# Side-chain substitutions in a minibinder for integration host factor subunit alpha

This site on Bilophila integration host factor subunit alpha poses a mixed chemical problem: a binder must cover hydrophobic helix surfaces, pair with a strand and accommodate several arginines. All structures and changes in binding described here are computational predictions, not measurements.

Target: MNKEAFVRAVSARCGILLSDAHNLVGALLDSLTEGLAEGERCLLRGVGTLHVVQRRGGKRRNPRTGEGVEIPPYRAVLFRPSHRSRSNP

Starting binder: HKLKERHKARMKIWLEIFYFAVLLHYDVSAKNVETEFEESENEETGELRSKLTLYFEKGGYLYIVEIVATIDKDGDMEVEMVVHPFPLPQ

Here is the predicted structure of the unmutated complex.
Amino acid sequence: MNKEAFVRAVSARCGILLSDAHNLVGALLDSLTEGLAEGERCLLRGVGTLHVVQRRGGKRRNPRTGEGVEIPPYRAVLFRPSHRSRSNP
Amino acid sequence: HKLKERHKARMKIWLEIFYFAVLLHYDVSAKNVETEFEESENEETGELRSKLTLYFEKGGYLYIVEIVATIDKDGDMEVEMVVHPFPLPQ
């Protein structure tokens, strides 16, 4: 599926303007490419809010070998949809 | 009962949107992605939860993507996505 087909599907499924669906898809893709800074909130009017946080990794010990295992820090994408009950069929 | 089914449908819509965003970003075909889907309810709080996990290989990595949607008793939804890349042996 290409980006434009995806944007149209989002617009139809969420009952939002095509321009708003385009902004949502762009923000989702940016969140995957580090296009959003950690802690920066993206307000998507009529859609919701999106932001990225960095979660701490840590160390665990392998119980079989005794070796330390490093879990690296990772990104989490958080999204809260707006209350658009009238736009749902 | 009908409200619960509406909330589950809402969560699935957003899980699918995130799923396709992942496929588009990583340029992987759905036929090359393994998925696991899980639903649950916390009976104490009334919170509904739906989780979609994706497994795919790209560029020398195994990617495990977890997409979790929750709806609280008030109907407020949150979606969280985490991407975990693991290097593959050469």
């Amino acid at each position: 599926m290409n980006k434009e087909a995806f944007v149209r599907a989002v617009s139809a499924r969420c009952g939002i303007l095509l321009s708003d669906a385009h902004n949502l898809v762009g923000a989702l893709l940016d969140s995957l490419t580090e296009g959003l800074a950690e802690g920066e909130r993206c307000l998507l009017r009529g859609v919701g809010t999106l932001h990225v946080v960095q979660r701490r990794g840590g160390k665990r010990r392998n119980p079989r070998t005794g070796e330390g295992v490093e879990i690296p820090p990772y990104r989490a994408v958080l999204f809260r949809p707006s209350h658009r009950s009238r736009s749902n069929p | 009962h009908k409200l619960k089914e509406r909330h589950k449908a809402r969560m699935k819509i957003w899980l699918e949107i995130f799923y396709f965003a992942v496929l588009l970003h990583y340029d992987v075909s759905a036929k090359n992605v393994e998925t696991e889907f899980e639903e649950s309810e916390n009976e104490e709080t009334g919170e509904l939860r739906s989780k979609l996990t994706l497994y795919f290989e790209k560029g020398g990595y195994l990617y495990i993507v977890e997409i979790v949607a929750t709806i609280d008793k008030d109907g407020d939804m949150e979606v969280e996505m985490v991407v975990h890349p693991f290097p593959l042996p050469q």

Each step alters the binder and is compared with the baseline, the best design so far.

## 1. Positions 20 and 81

With tyrosine in place of Phe20 and isoleucine in place of Met81, the design ranks lower. In the binder's first helix, Tyr20 keeps the contacts with target Met1 and Phe6. On its fourth strand, Ile81 still hydrogen-bonds to the backbone of target Val77 but loses Leu32, perhaps for lack of methionine's reach. The starting design remains the baseline.

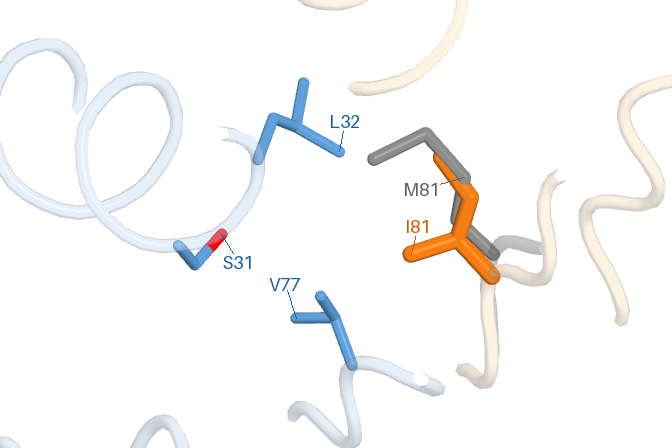
Isoleucine in place of Met81 near target Leu32 and Val77, with the old side chain gray, the new one orange and target residues blue. Dashes in these pictures mark polar contacts in a single prediction; the text follows the consensus of the predictions, so the two can differ.

## 2. Positions 17 and 81

Threonine in place of Ile17 and phenylalanine in place of Met81 decrease predicted affinity. Position 17 still touches target Val10, and position 81 retains Leu32 and Val77, so the contacts leave this unexplained. A hydroxyl in hydrophobic surroundings or a rigid ring replacing a flexible chain could be responsible. Neither is kept.

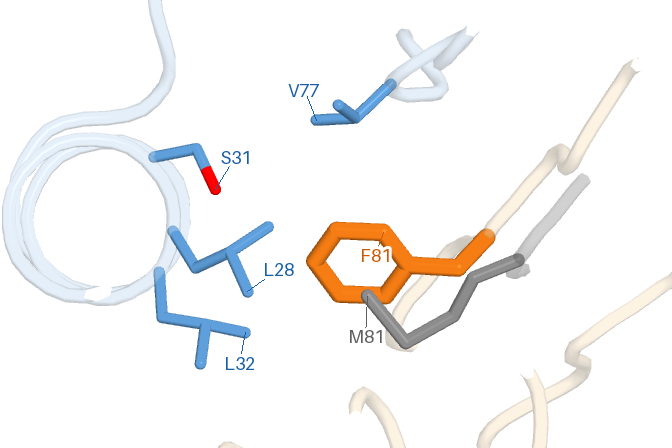
Phenylalanine in place of Met81, with target Leu28, Leu32 and Val77.

## 3. Positions 20 and 84

The modelled interface improves with glycine in place of Phe20 and phenylalanine in place of His84. Phe84, on the fourth strand, adds target Arg60 to the existing Tyr74 contact, plausibly laying its ring against the arginine's hydrocarbon stem. Gly20 largely withdraws from target Met1 and Phe6, while binder Leu23 picks up Met1 and binder Ala21 loses Phe6. Both substitutions enter the baseline, their contributions unresolved.

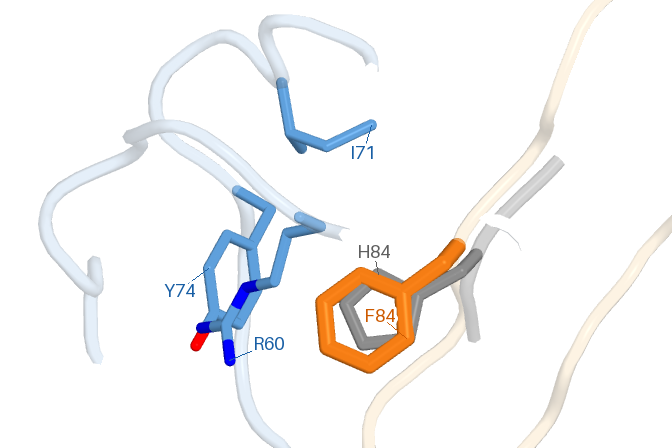
Phenylalanine in place of His84, with target Arg60, Ile71 and Tyr74.

## 4. Positions 17 and 25

Valine in place of Ile17, together with phenylalanine in place of His25, ranks lower. Val17 preserves the contact with target Val10, and Phe25, further along the helix, adds Leu29 to Leu32 and Thr33. Binder Ala21 regains target Phe6, but binder Glu80 loses target Leu78. These shifts offer no clear explanation, and the baseline stands.

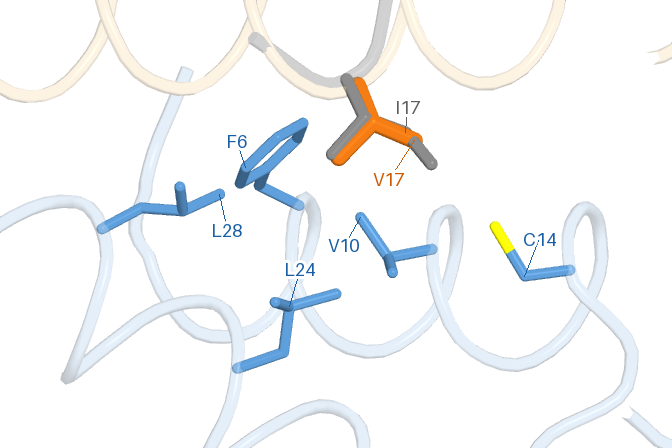
Valine in place of Ile17, with target Phe6, Val10 and Leu24.

## 5. Positions 17, 21, 57 and 62

Predicted affinity increases with valine in place of both Ile17 and Ala21, aspartate in place of Glu57 and phenylalanine in place of Leu62. Val17 stays on target Val10, while Val21 extends from Leu28 to Phe6 and Leu29, probably filling space that alanine leaves empty.

On the second strand, Asp57 forms a salt bridge with target Arg64 as binder Glu34 loses its own. On the third, Phe62 covers target Pro63 as well as Arg64. Binder Phe84 also gains target Ile71. All four substitutions are carried forward, and none can be credited alone.

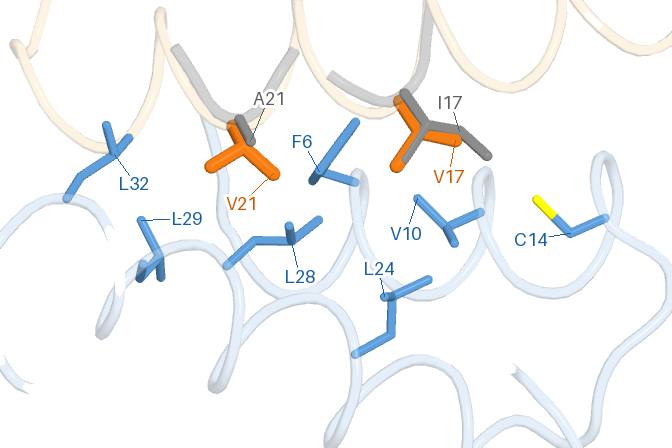
Valine in place of Ile17 and Ala21, with target Phe6, Val10, Leu28 and Leu29.

## 6. Positions 62 and 76

Threonine in place of Phe62 and glycine in place of Asp76 leave the ranking essentially unchanged. Thr62 loses target Pro63 and only grazes Arg64, but binder Tyr55 now meets that arginine and may compensate. Gly76 gives up a marginal contact with target His83. The baseline is retained.

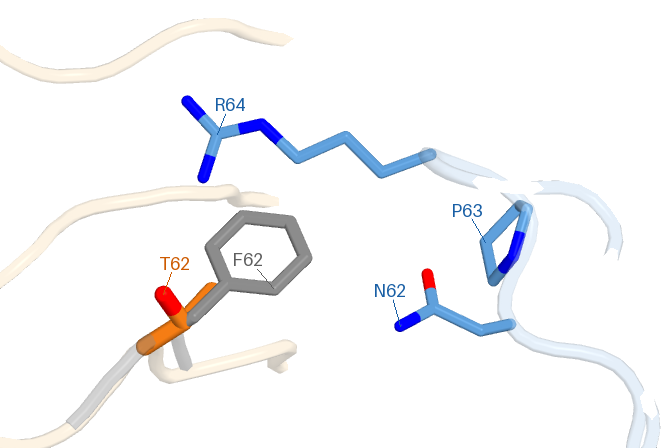
Threonine in place of Phe62, with target Pro63 and Arg64.

## 7. Positions 17, 66, 79 and 86

The modelled interface deteriorates sharply with phenylalanine in place of both Val17 and Val79, and glutamine in place of both Glu66 and Phe86. Phe17 reaches beyond target Val10 to Phe6, Leu24, Val25 and Leu28, yet binder Val21 loses target Leu29 and binder Leu23 loses target Met1. This suggests that the ring wedges the helices apart.

Neutral Gln66 also forfeits the salt bridge to target Arg60. Binder Phe79 adds target Pro81, and Gln86 meets target Val69. The set is discarded.

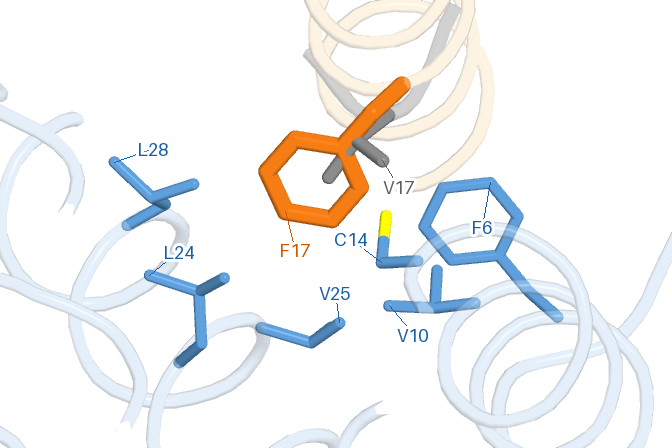
Phenylalanine in place of Val17, with target Phe6, Val10, Leu24, Val25 and Leu28.

## 8. Positions 18, 57, 78 and 86

With valine in place of Phe18, Asp57 and Glu78, and serine in place of Phe86, predicted affinity decreases. Val18 cannot reach target Leu28 and Phe79, which probably leaves a hydrophobic cavity. Val57 and Val78 cannot form the salt bridges to target Arg64 and Arg80. Ser86 makes no lasting contact, and binder Phe62 loses target Pro63. Several losses may contribute, and the baseline stays.

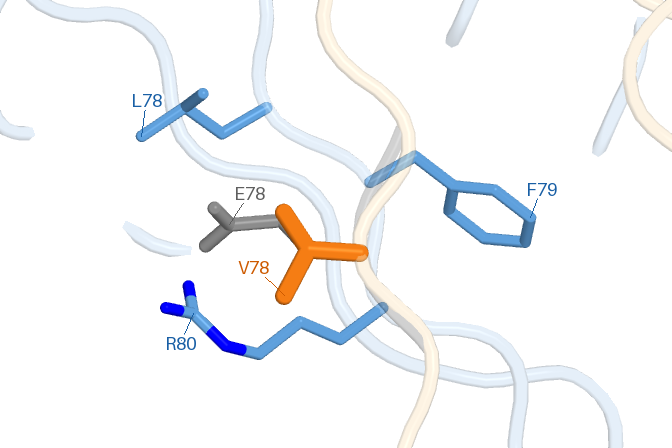
Valine in place of Glu78, with target Leu78, Phe79 and Arg80.

## 9. Positions 78 and 80

The design ranks about the same with serine in place of Glu78 and asparagine in place of Glu80. These fourth-strand positions lose their salt bridges to target Arg80 and Arg55, while still touching Arg80 and Leu78, respectively. The ion pairs may be worth little because water competes for the charges. The pair is not adopted.

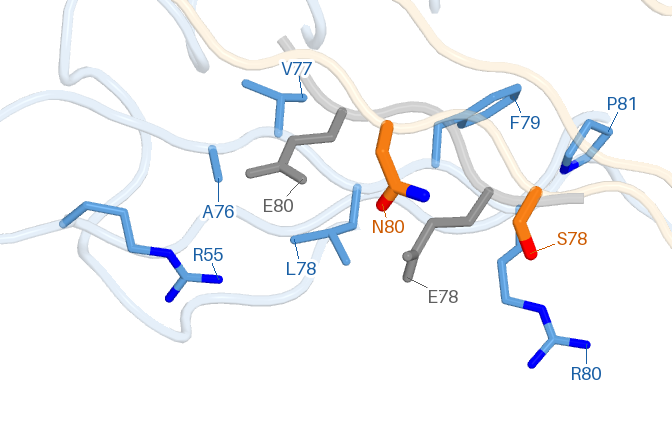
Serine in place of Glu78 and asparagine in place of Glu80, with target Arg55, Leu78 and Arg80.

## 10. Positions 21 and 62

Leucine in place of both Val21 and Phe62 has no appreciable effect on predicted affinity. Leu21 adds target Leu32 to Phe6, Leu28 and Leu29, whereas Leu62 keeps target Arg64 but loses Pro63. The effects may cancel, or both may be small. The baseline is unchanged.

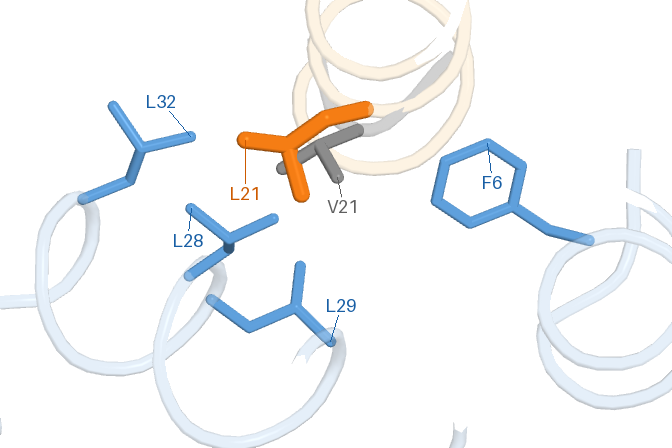
Leucine in place of Val21, with target Phe6, Leu28, Leu29 and Leu32.

## 11. Positions 24 and 78

Isoleucine in place of both Leu24 and Glu78 leaves the modelled interface about as favorable. On the binder helix, Ile24 adds target Phe6 to Lys3 and Leu29. Ile78 rests against target Arg80 without a salt bridge, again suggesting that this charge is dispensable. Neither is carried forward.

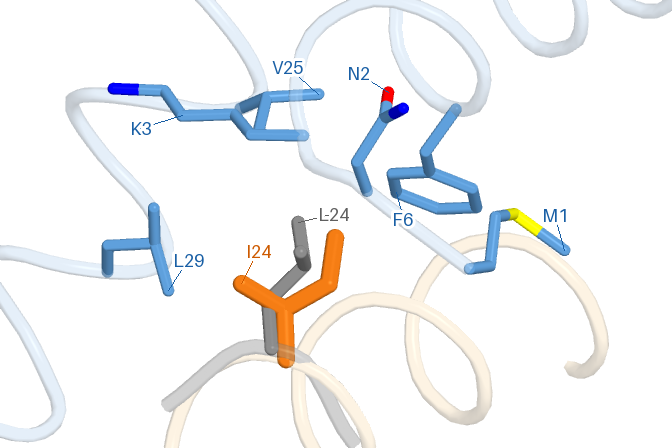
Isoleucine in place of Leu24, with target Lys3, Phe6 and Leu29.

## 12. Positions 21 and 79

The ranking holds steady with leucine in place of Val21 and threonine in place of Val79. Leu21 again reaches target Leu32. Thr79 loses side-chain packing against target Phe79 but preserves their backbone hydrogen bond, as suits a branched, strand-favoring residue. Leucine has now brought no net gain with either partner, and the baseline remains.

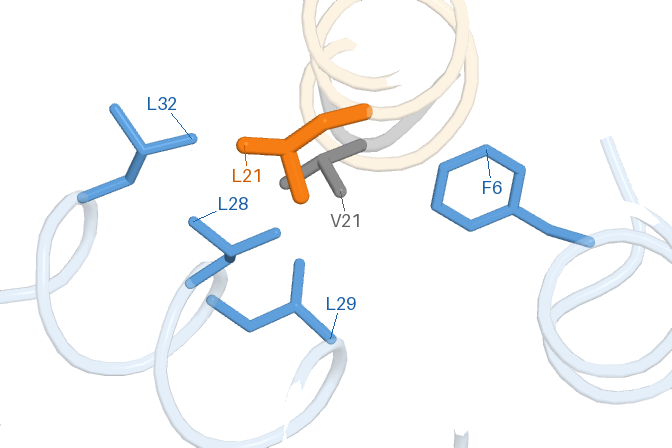
Leucine in place of Val21 beside target Leu32, Phe6, Leu28 and Leu29.

## 13. Positions 21 and 81

Alanine in place of Val21 and proline in place of Met81 rank far lower. Ala21 loses target Leu29. Pro81, which has no amide hydrogen to donate, loses the backbone bond to target Val77 and the packing against Leu32. Nearby, binder Val82 and Phe84 lose target Ala76 and Tyr74, respectively. Because earlier baselines accommodate Ala21, disrupted strand pairing is the likelier cause. Both are dropped.

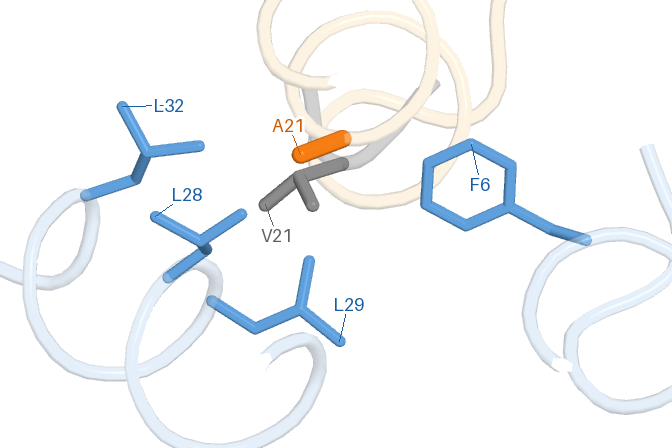
Alanine in place of Val21, with target Phe6, Leu28 and Leu29.

## 14. Positions 66 and 80

Predicted affinity is little changed by serine in place of Glu66 and aspartate in place of Glu80. Ser66, on the third strand, loses the salt bridge to target Arg60. Asp80 keeps its charge and touches target Leu78, but seems too short to reach Arg55. Neither bridge appears essential, and the baseline is kept.

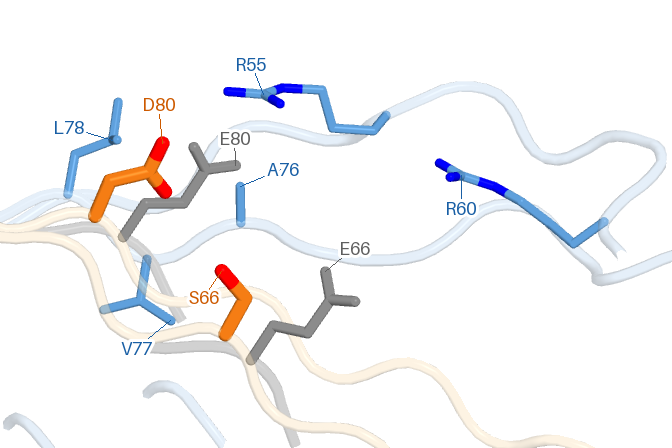
Serine in place of Glu66 and aspartate in place of Glu80, with target Arg55, Arg60 and Leu78.

## 15. Positions 64 and 73

With valine in place of Ile64 and leucine in place of Lys73, the design ranks higher. Val64, on the third strand, still sits against target Pro63, and position 73, in a loop, has no persistent target contact before or after. Binder Phe86 gains Pro63, possibly because the smaller valine lets that target loop settle closer, though neither substitution is isolated. Both join the baseline.

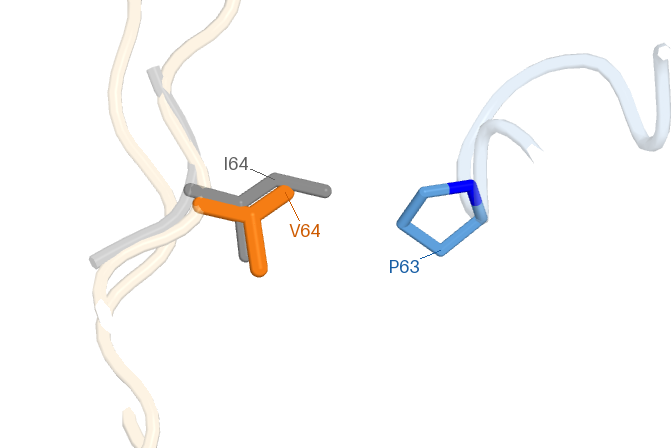
Valine in place of Ile64, with target Pro63.

## 16. Positions 6, 24, 76 and 86

Methionine in place of both Arg6 and Leu24, tyrosine in place of Asp76 and tryptophan in place of Phe86 make the modelled interface deteriorate. Position 6 stays clear of the target, Met24 loses target Met1, and Tyr76 gains firmer contact with target His83. Trp86 keeps target Asn62 and Val69 but trades Pro63 for Arg60 and Arg61. The larger ring may fit this loop less well, although the cause is unresolved. None is kept.

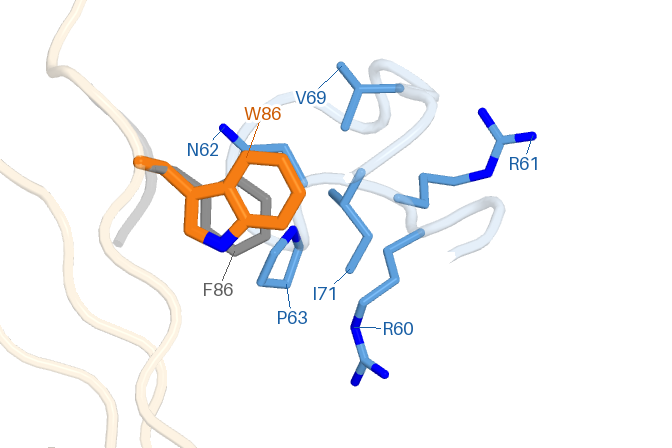
Tryptophan in place of Phe86, with target Arg60, Arg61, Asn62, Pro63 and Val69.

## What the predictions favor

The best design comes from step 15. It ranks far higher than the start and has a confidently predicted interface.

Final binder: HKLKERHKARMKIWLEVFYGVVLLHYDVSAKNVETEFEESENEETGELRSKLTLYFDKGGYFYVVEIVATIDLDGDMEVEMVVFPFPLPQ

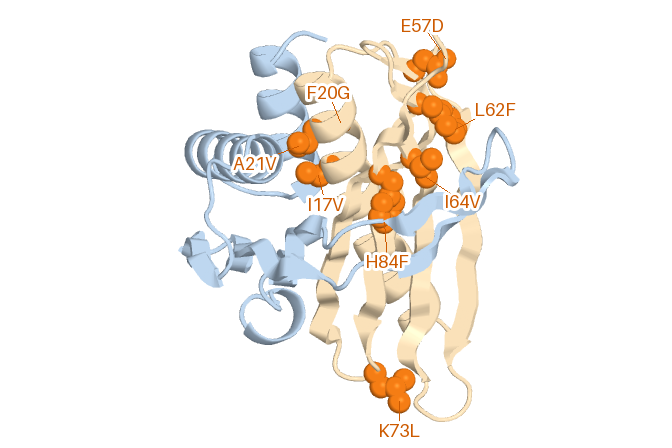
The final complex, with the target pale blue, the binder pale orange and side chains that differ from the start as orange spheres.

Against the target's helices, the predictions favor large aromatics at binder positions 14 and 18, a compact aliphatic residue at 17, and valine or leucine at 21. Binder Leu24 and His25 extend this surface toward target Phe6 and Leu32.

Along the strand, they favor backbone pairing of binder positions 79 and 81 with target Phe79 and Val77, with flexible Met81 reaching Leu32. Around the target loop carrying Pro63, the preferred combination is binder Val64, Phe84 and Phe86, with Asp57 paired to target Arg64. Position 62 is more permissive, and the salt bridges from binder positions 66, 78 and 80 appear optional.

The changes to avoid, each seen only alongside others, are proline at 81, a bulky ring at 17 and a small side chain at 18. Additional contacts alone do not ensure higher predicted affinity.